# Mutations in a minibinder designed against a Chloroflexota response regulatory domain-containing protein

Target sequence: MTEKPIALIIEDDSDQAEIFTQALRQAGYETHTSYDGKDGLKCIRELRPHIVILDLHLPFLQGDEILKIVRQDPEIKDTKIILATANPQWAEPLREESDLVLIKPVAFGQLQILATRLLSDKSLR

Starting binder sequence: MTREEKVKLFDELSKKYDLEAYIKRLDDLDKTPEDIFMLQTLFIEEAYDDIYDKAGGNMDLVAQVIQEFWPMMDDAFYEHLQ

Here is the predicted structure of the unmutated complex.
């Protein structure tokens, strides 16, 4: 029985999180949102999402710290992570640890198209 | 890819997949931002395999190309409305 893939959005700005939510729902994902880094990391472990949209600047636990923790944990190290950030210099050293880096502002259609393709590559290989 | 290479690719794909035809479809719609967004998305979806192939399957580069294309499409679509 195939269920919708899960997308987790970790973004402290609610307006930005809503844009990401709508794009991922249009791409066929069941969406969940965390508004801070500590809740975000908990949700990664509990939900085991197929994809995470991860803002770097977050309260309590920053996105680069979350990325390091995820990649070091054998249970979740293969989680697909899209970094979404307004700061390309902060994201540049993280490209090798992430699956995709998007520089804000991110167009709704851009995210929808890319998330659909990432889902297809994972599902059909 | 350099910015110049991305601009050249945009020009090539605009000709190959007829971006102007997508833009002219606005004449039959309400010309809302949602209408423009839908048509831009359809154009990118039609050109996606060419973008993917030019990027050599590198998804970071695909994302960079699409991000560069989006303001170029915005310019073309909104210029049509003026």
């Amino acid at each position: 029985m195939t269920e919708k893939p899960i997308a987790l959005i970790i973004e402290d700005d609610s307006d930005q999180a809503e844009i990401f939510t709508q794009a991922l729902r249009q791409a066929g994902y069941e969406t969940h949102t965390s508004y801070d880094g500590k809740d975000g990391l908990k949700c990664i472990r509990e939900l085991r999402p197929h994809i995470v949209i991860l803002d770097l600047h977050l309260p309590f636990l920053q996105g680069d710290e979350i990325l390091k923790i995820v990649r070091q944990d054998p249970e979740i190290k293969d989680t697909k992570i899209i970094l979404a950030t307004a700061n390309p210099q902060w994201a540049e050293p993280l490209r090798e640890e992430s699956d995709l880096v998007l520089i804000k502002p991110v167009a709704f259609g851009q995210l929808q198209i890319l998330a659909t393709r990432l889902l297809s590559d994972k599902s059909l290989r | 890819m350099t910015r110049e290479e991305k601009v050249k690719l945009f020009d090539e794909l605009s000709k190959k997949y007829d971006l102007e035809a997508y833009i002219k479809r606005l004449d039959d719609l309400d010309k809302t931002p949602e209408d423009i967004f839908m048509l831009q998305t359809l154009f990118i979806e039609e050109a996606y395999d060419d973008i993917y192939d030019k990027a050599g399957g590198n998804m970071d580069l695909v994302a960079q190309v699409i991000q560069e294309f989006w303001p170029m499409m915005d310019d073309a679509f909104y210029e049509h409305l003026q």

All structures and binding changes described here were predicted by a computational model, and none was observed experimentally.

## The contacts around target Ile113 and Leu100

The first step was Glu45Lys, in the binder's third helix, where the glutamate lay against target Ile113. When this mutation was introduced into the starting design, predicted binding declined, and the starting design remained the parent. The variant could not be placed reliably on the target. A positive charge may have been unwelcome near a target helix that also carries Arg117.

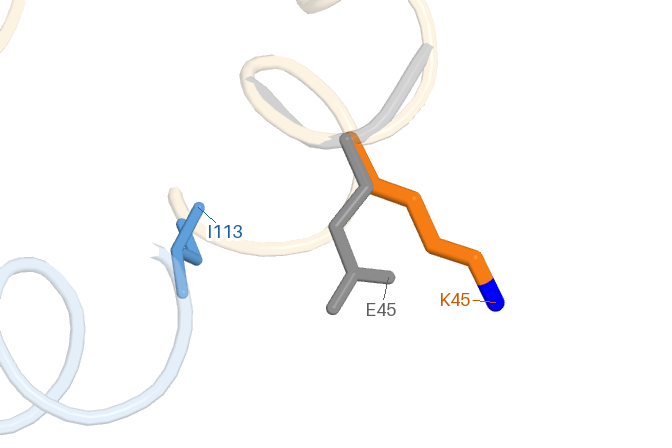
Glu45Lys beside target Ile113, with the variant laid onto the earlier design's pose (old side chain gray, new side chain orange, target residues blue). Throughout, dashed lines are the polar contacts of just the one model drawn; the description keeps to bonds found in a majority of the models.

Tyr48Asn replaced a ring on the same binder helix that rested on target Ile113 and Arg117. With asparagine introduced, the computed affinity fell, and the parent was kept. No dependable binding arrangement emerged. A short, polar side chain probably could not cover both the isoleucine and the aliphatic stem of the arginine.

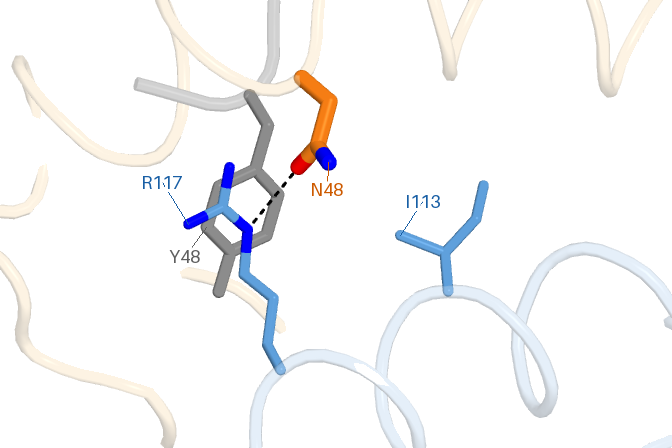
Tyr48Asn with target Ile113 and Arg117.

Ala63Leu enlarged a residue in the binder's fourth helix that touched target Leu100. Predicted affinity after this mutation was reduced, and the leucine was dropped. The position of the binder became uncertain, which suggested that the helix sat too close to the target here to admit a larger side chain.

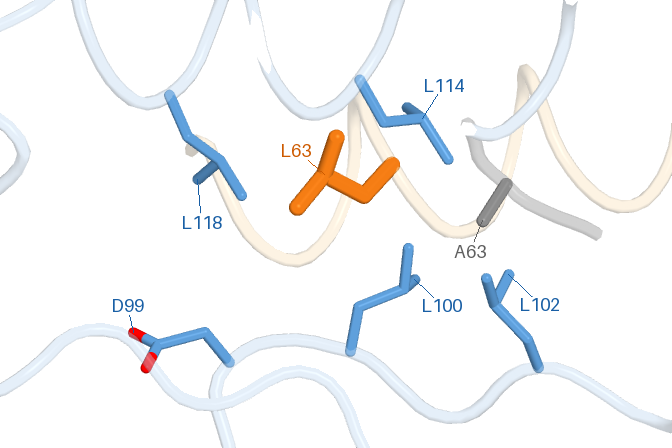
Ala63Leu among target Asp99, Leu100, Leu102, Leu114 and Leu118.

Ile44Val removed a methylene from another third-helix residue in contact with target Ile113. When it was introduced, modelled binding held steady, and the parent stayed as it was. Valine still reached Ile113, so a slightly smaller branched hydrocarbon appeared sufficient.

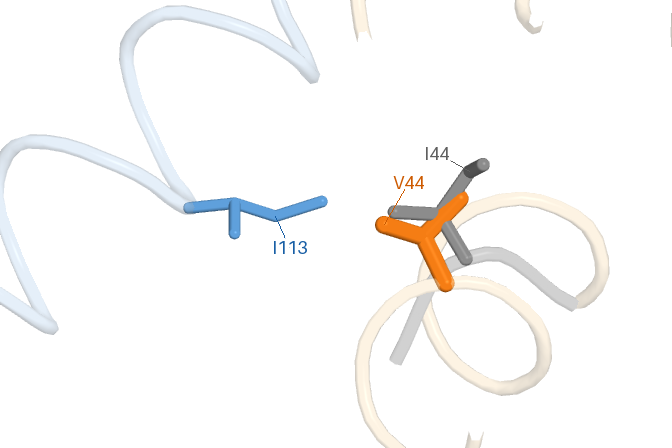
Ile44Val next to target Ile113.

## The second and third binder helices

Arg25Lys altered a residue in the binder's second helix that had no persistent contact with the target. With lysine in place, the predicted affinity stayed about level, and the mutation was not carried forward. Lys25 also stayed clear of the target, although binder Asp60 gained a packing contact with target Arg95. Exchanging like charges away from the interface presumably mattered little.

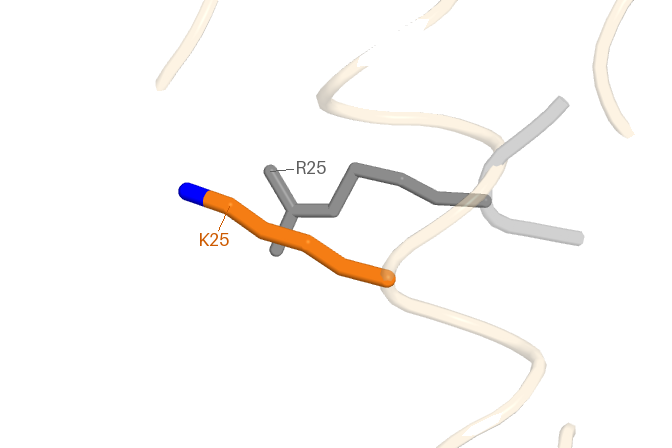
Arg25Lys, with no target residue close enough to be drawn.

Ile44Arg put a long, charged side chain where isoleucine had met target Ile113. Computed affinity after the mutation was lower, and the parent was retained. The model found no convincing placement for this variant. Taken with the valine result, this suggested that the site tolerated a small loss of volume but not a bulky charge against a nonpolar surface.

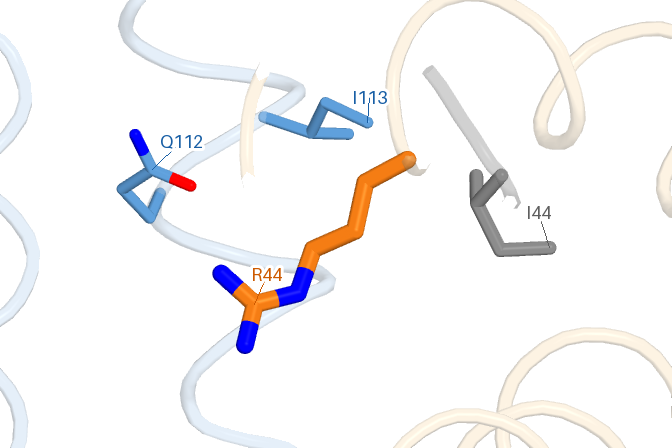
Ile44Arg near target Gln112 and Ile113.

Phe37Ile changed a third-helix residue whose ring made no lasting contact with the target. When it was introduced, predicted binding improved greatly, and the variant became the parent. Ile37 only grazed target Phe108 and Gly109, at the start of the helix bearing Ile113. Such light contact did not explain so large a gain, though removing the ring may have let the binder settle more favorably.

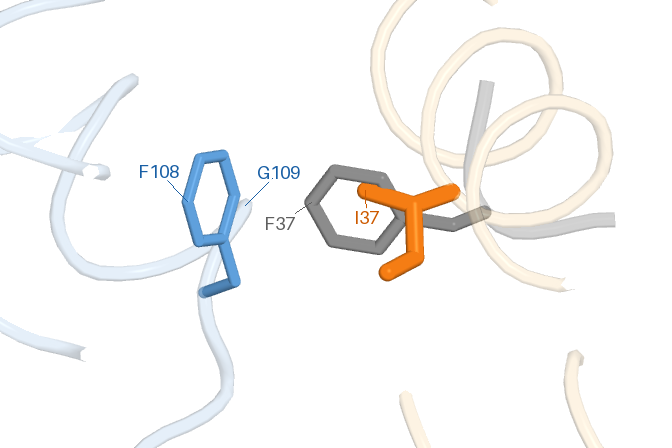
Phe37Ile beside target Phe108 and Gly109.

## The fourth binder helix and its third-helix neighbors

Gln64Arg and Glu79Asp were made together in the fourth helix. Gln64 had brushed target Arg95, and Glu79 had no regular partner on the target. With both introduced, the computed affinity rose sharply, and the double mutant became the parent. Arg64 lay against Arg95 despite their like charges, while Asp79 stayed out of the interface.

Nearby contacts also shifted. Binder Ile66 moved from target Gln110 to Leu114, and the backbone of binder Ala63 lost a hydrogen bond to Gln110. Binder Gln67 gave up a hydrogen bond to the target's Pro105 backbone, but gained one to Gln110 and a contact with Leu102. Better seating of the helix on these leucines was a plausible cause, but neither mutation could be credited alone.

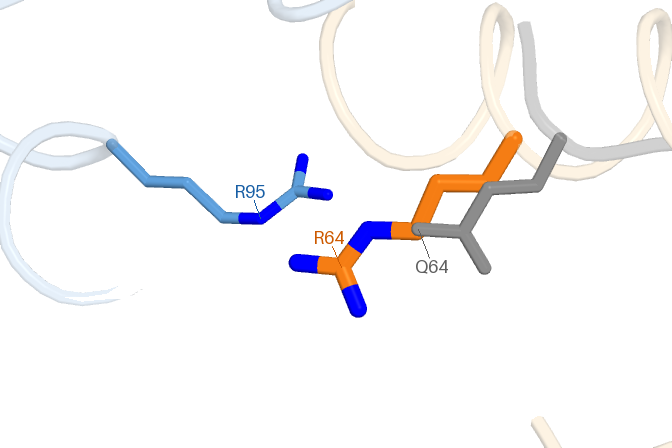
Gln64Arg with target Arg95.

Glu45Arg reversed the charge of a third-helix residue that still adjoined target Ile113. Predicted affinity after this step was greatly reduced, and the parent was kept. Arg45 maintained the Ile113 contact, but binder Ala63 and Ile66 left target Leu114 and returned to Gln110. Lysine had also fared poorly here, so the positive charge was a likely cause, perhaps through repulsion from target Arg117.

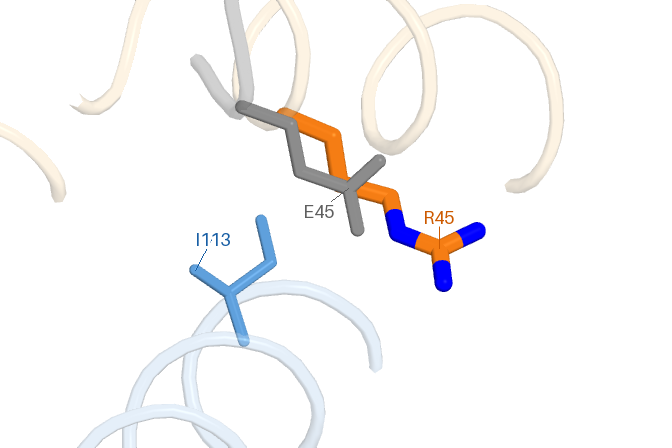
Glu45Arg next to target Ile113.

The next step combined Tyr48Phe with Gln67Tyr. Binder Tyr48 had covered target Ile113 and Arg117, while Gln67 had touched target Leu102 and formed hydrogen bonds with Gln110 and the Ile103 backbone. When the pair was introduced, modelled binding declined steeply, and both were discarded. Phe48 preserved the tyrosine's contacts, whereas Tyr67 leaned on target Ile103 and Pro105 without either hydrogen bond. Binder Ala63 and Ile66 lost target Leu114, and Met59 lost Leu118. The missing amide at position 67 was the more obvious suspect, although the mutations were not separated.

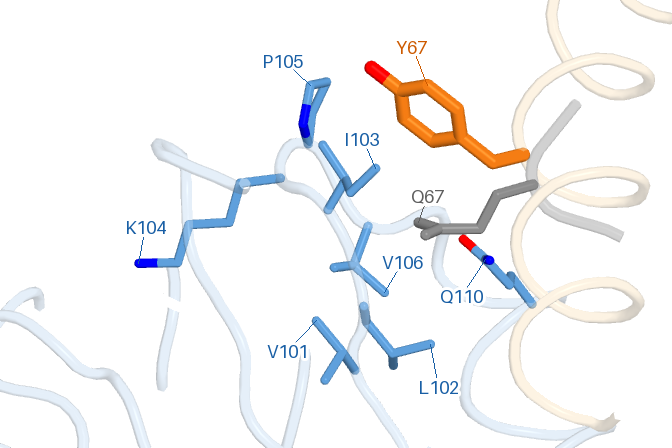
Gln67Tyr beside target Val101 to Val106 and Gln110.

Tyr48Phe was then paired with Asp49Gly, which removed a binder side chain that had only skimmed target Arg117. With these introduced, the predicted affinity fell, and the parent stood. Phe48 again held Ile113 and Arg117, and Gly49 lightly touched target Arg125. Binder Tyr52 reached target Leu124 and Arg125, and binder Asp53 formed a salt bridge with Arg125, but the fourth helix lost Leu114 and Leu118. Contacts at the target's C-terminus apparently did not compensate. Glycine may also have loosened the third helix, and a cost from the missing hydroxyl could not be excluded.

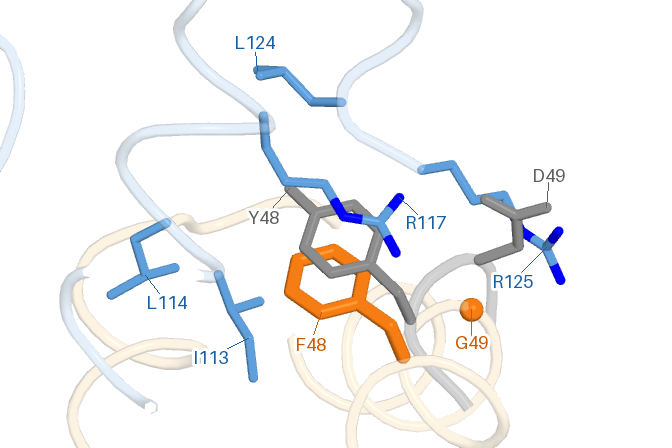
Tyr48Phe and Asp49Gly with target Ile113, Leu114, Arg117, Leu124 and Arg125.

Gln67His, made alone, replaced the binder amide that linked target Leu102, Ile103 and Gln110. Computed affinity after the mutation was reduced, and glutamine was retained. His67 touched target Ile103 and Pro105 and made hydrogen bonds to both backbones, but engaged neither Leu102 nor Gln110. The binder's contacts with target Leu114 and Leu118 again disappeared. As with tyrosine, a ring here seemed to draw the helix away from the leucines, even when it could form hydrogen bonds.

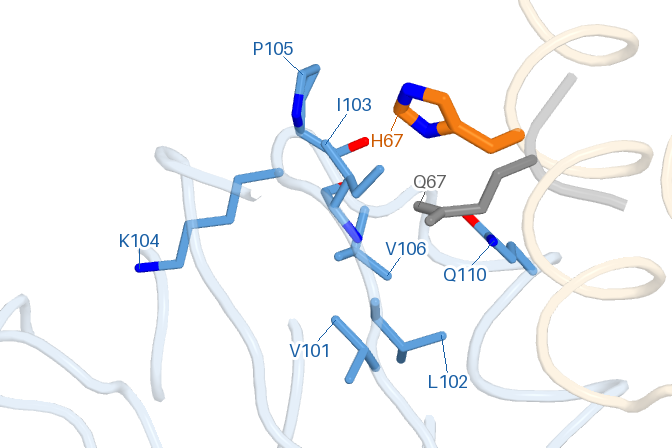
Gln67His beside target Val101 to Val106 and Gln110.

## The target helix from Phe108 and the adjacent strand

Ile37Asp put a carboxylate where the binder's isoleucine had made glancing contact with target Phe108 and Gly109. When it was introduced, predicted binding improved, and the variant became the parent. Asp37 rested against Phe108 and formed a hydrogen bond with the Gly109 backbone, while binder Met59 lost target Leu118. Backbone NH groups in the first turn of a helix lack partners within that helix, so the aspartate probably served as a cap. Both residues that outperformed phenylalanine here were also smaller than it.

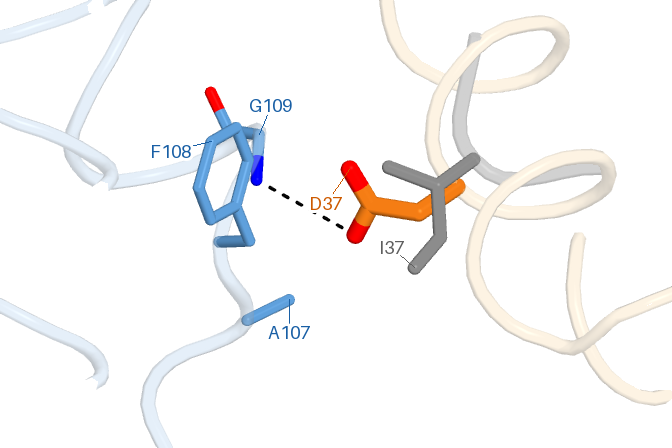
Ile37Asp with target Ala107, Phe108 and Gly109.

Ala63Met and Gln67Leu were applied together to the fourth helix. Ala63 had sat against target Leu114, and Gln67 had contacted Leu102 while bonding to Ile103 and Gln110. With both introduced, the computed affinity fell sharply, and the parent was kept. No well-defined complex was obtained. Methionine may have crowded position 63, as leucine seemed to earlier, and Leu67 could form no side-chain hydrogen bonds, so either could have been responsible.

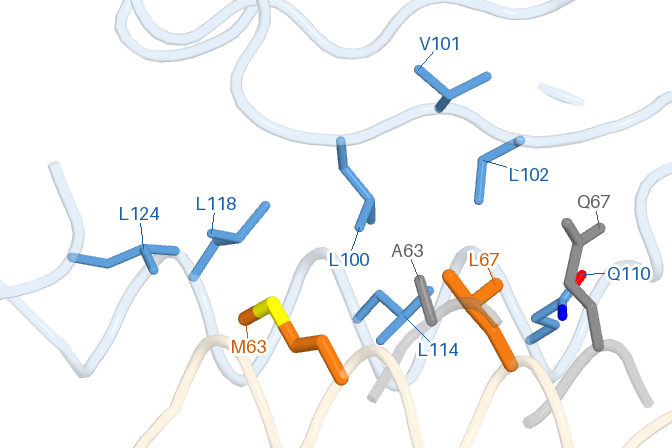
Ala63Met and Gln67Leu amid target Leu100, Val101, Leu102, Gln110, Leu114 and Leu118.

Glu45Asp and Gln67Asn each shortened a binder side chain by one methylene. Glu45 had touched target Ile113, and Gln67 had spanned target Leu102, Ile103 and Gln110. Predicted affinity after this step was lower, and neither mutation was adopted. Asp45 traded Ile113 for a salt bridge with target Arg117, and binder Met59 regained target Leu118. Asn67 kept only the hydrogen bond to the Ile103 backbone. Lost reach at one or both positions probably outweighed the new ion pair.

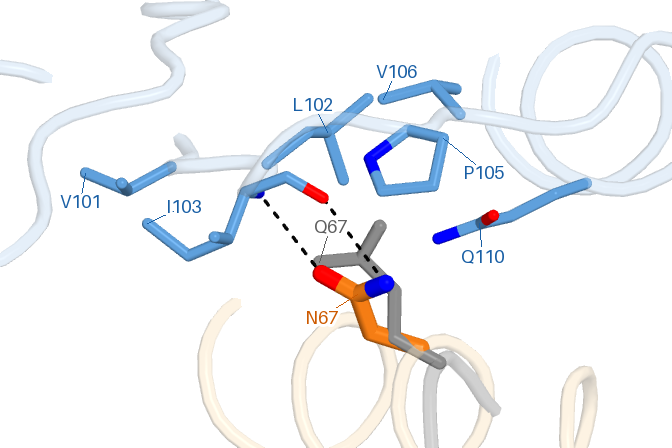
Gln67Asn beside target Val101, Leu102, Ile103, Pro105, Val106 and Gln110.

Tyr48Lys and Ile66Val altered the binder ring lying over target Ile113 and Arg117 and the isoleucine touching target Leu114. When they were introduced, modelled binding declined markedly, and the parent was unchanged. The binder could not be positioned with any certainty. Lysine would have removed the flat surface and brought a like charge toward Arg117, and valine may have fallen short of Leu114. Their separate effects remained unknown.

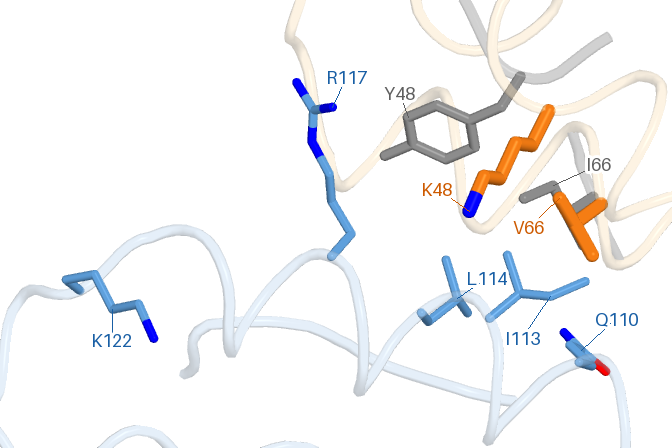
Tyr48Lys and Ile66Val with target Gln110, Ile113, Leu114, Arg117 and Lys122.

Arg64Tyr and Trp70Tyr both lay in the fourth helix. Arg64 had rested on target Arg95, and Trp70 had spread across target Ala107, Gly109, Gln110 and Ile113. With the two tyrosines introduced, the predicted affinity fell steeply, and both were set aside. Tyr64 found no stable partner. Tyr70 kept Ala107 and Gln110, adding a hydrogen bond to the Gln110 backbone, but missed Gly109 and Ile113. Binder Asp60 and Ala63 gained hydrogen bonds to target Val101 and Gln110, respectively, yet Ala63 lost Leu114 and binder Gln67 lost Leu102 and Gln110. Reduced coverage at either mutated site could have unsettled the helix.

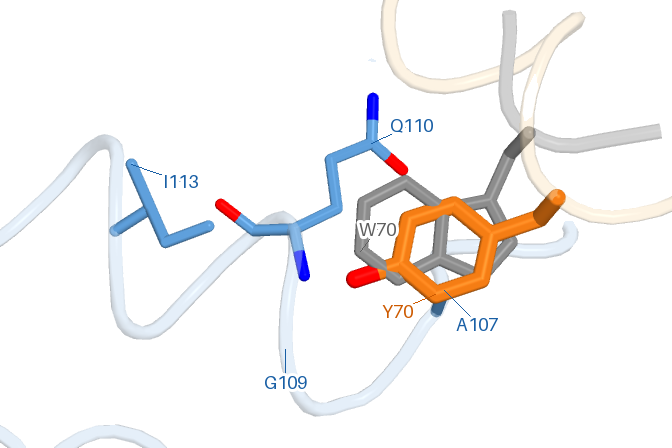
Trp70Tyr with target Ala107, Gly109, Gln110 and Ile113.

Asp60Tyr and Gln67Tyr replaced the binder's salt bridge to target Arg95 and its amide contacts with target Leu102, Ile103 and Gln110. Computed affinity after the pair was reduced, and the parent was retained. Tyr60 lay against target Arg95 and Asp99 and formed hydrogen bonds with the backbones of Arg95, Ser98 and Asp99. Tyr67 touched only target Ile103, which binder Arg64 now also contacted. The new bonds apparently did not repay the loss of the salt bridge and the glutamine, though Tyr60 was never assessed alone.

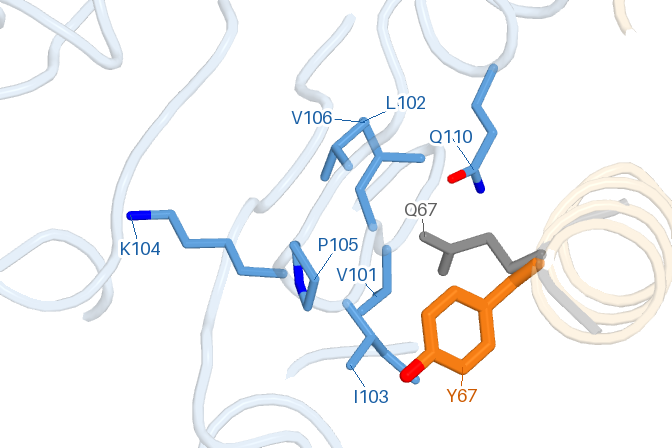
Gln67Tyr, from the step that included Asp60Tyr, beside target Val101 to Val106 and Gln110.

## The resulting interface

The best design carried Phe37Asp (by way of isoleucine), Gln64Arg and Glu79Asp. It was predicted to bind far better than the starting design, and its interface was modelled with confidence.

Final binder sequence: MTREEKVKLFDELSKKYDLEAYIKRLDDLDKTPEDIDMLQTLFIEEAYDDIYDKAGGNMDLVARVIQEFWPMMDDAFYDHLQ

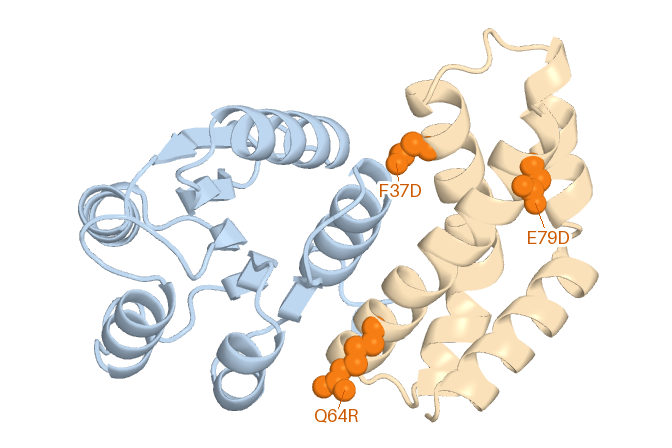
The whole final complex, with the target pale blue, the binder pale orange and the side chains that differ from the start shown as orange spheres.

The predictions favored a binder that surrounded target Ile113 with Thr41, Ile44, Glu45, Tyr48 and Trp70. Position 44 suited a branched hydrophobic residue, either isoleucine or valine. Position 45 did best as glutamate, position 48 as an aromatic reaching target Arg117, and position 70 as a broad ring, although tryptophan was never replaced alone. At the start of the same target helix, a short hydrogen-bond acceptor at binder position 37 was preferred.

Along the fourth binder helix, the predictions favored a small Ala63 and a hydrophobic Ile66 against target Leu114, with Gln67 joining the Ile103 backbone to Gln110. Every variant that replaced this glutamine had weaker predicted binding. Binder Asp60 and Arg64 flanked target Arg95, though their individual contributions were not isolated.

The predictions disfavored positive charge at binder positions 44 and 45, a short polar residue at 48, bulk at 63 and rings at 67. New salt bridges or hydrogen bonds were no assurance of a predicted gain when existing contacts, particularly those with target Leu102 and Leu114, were given up.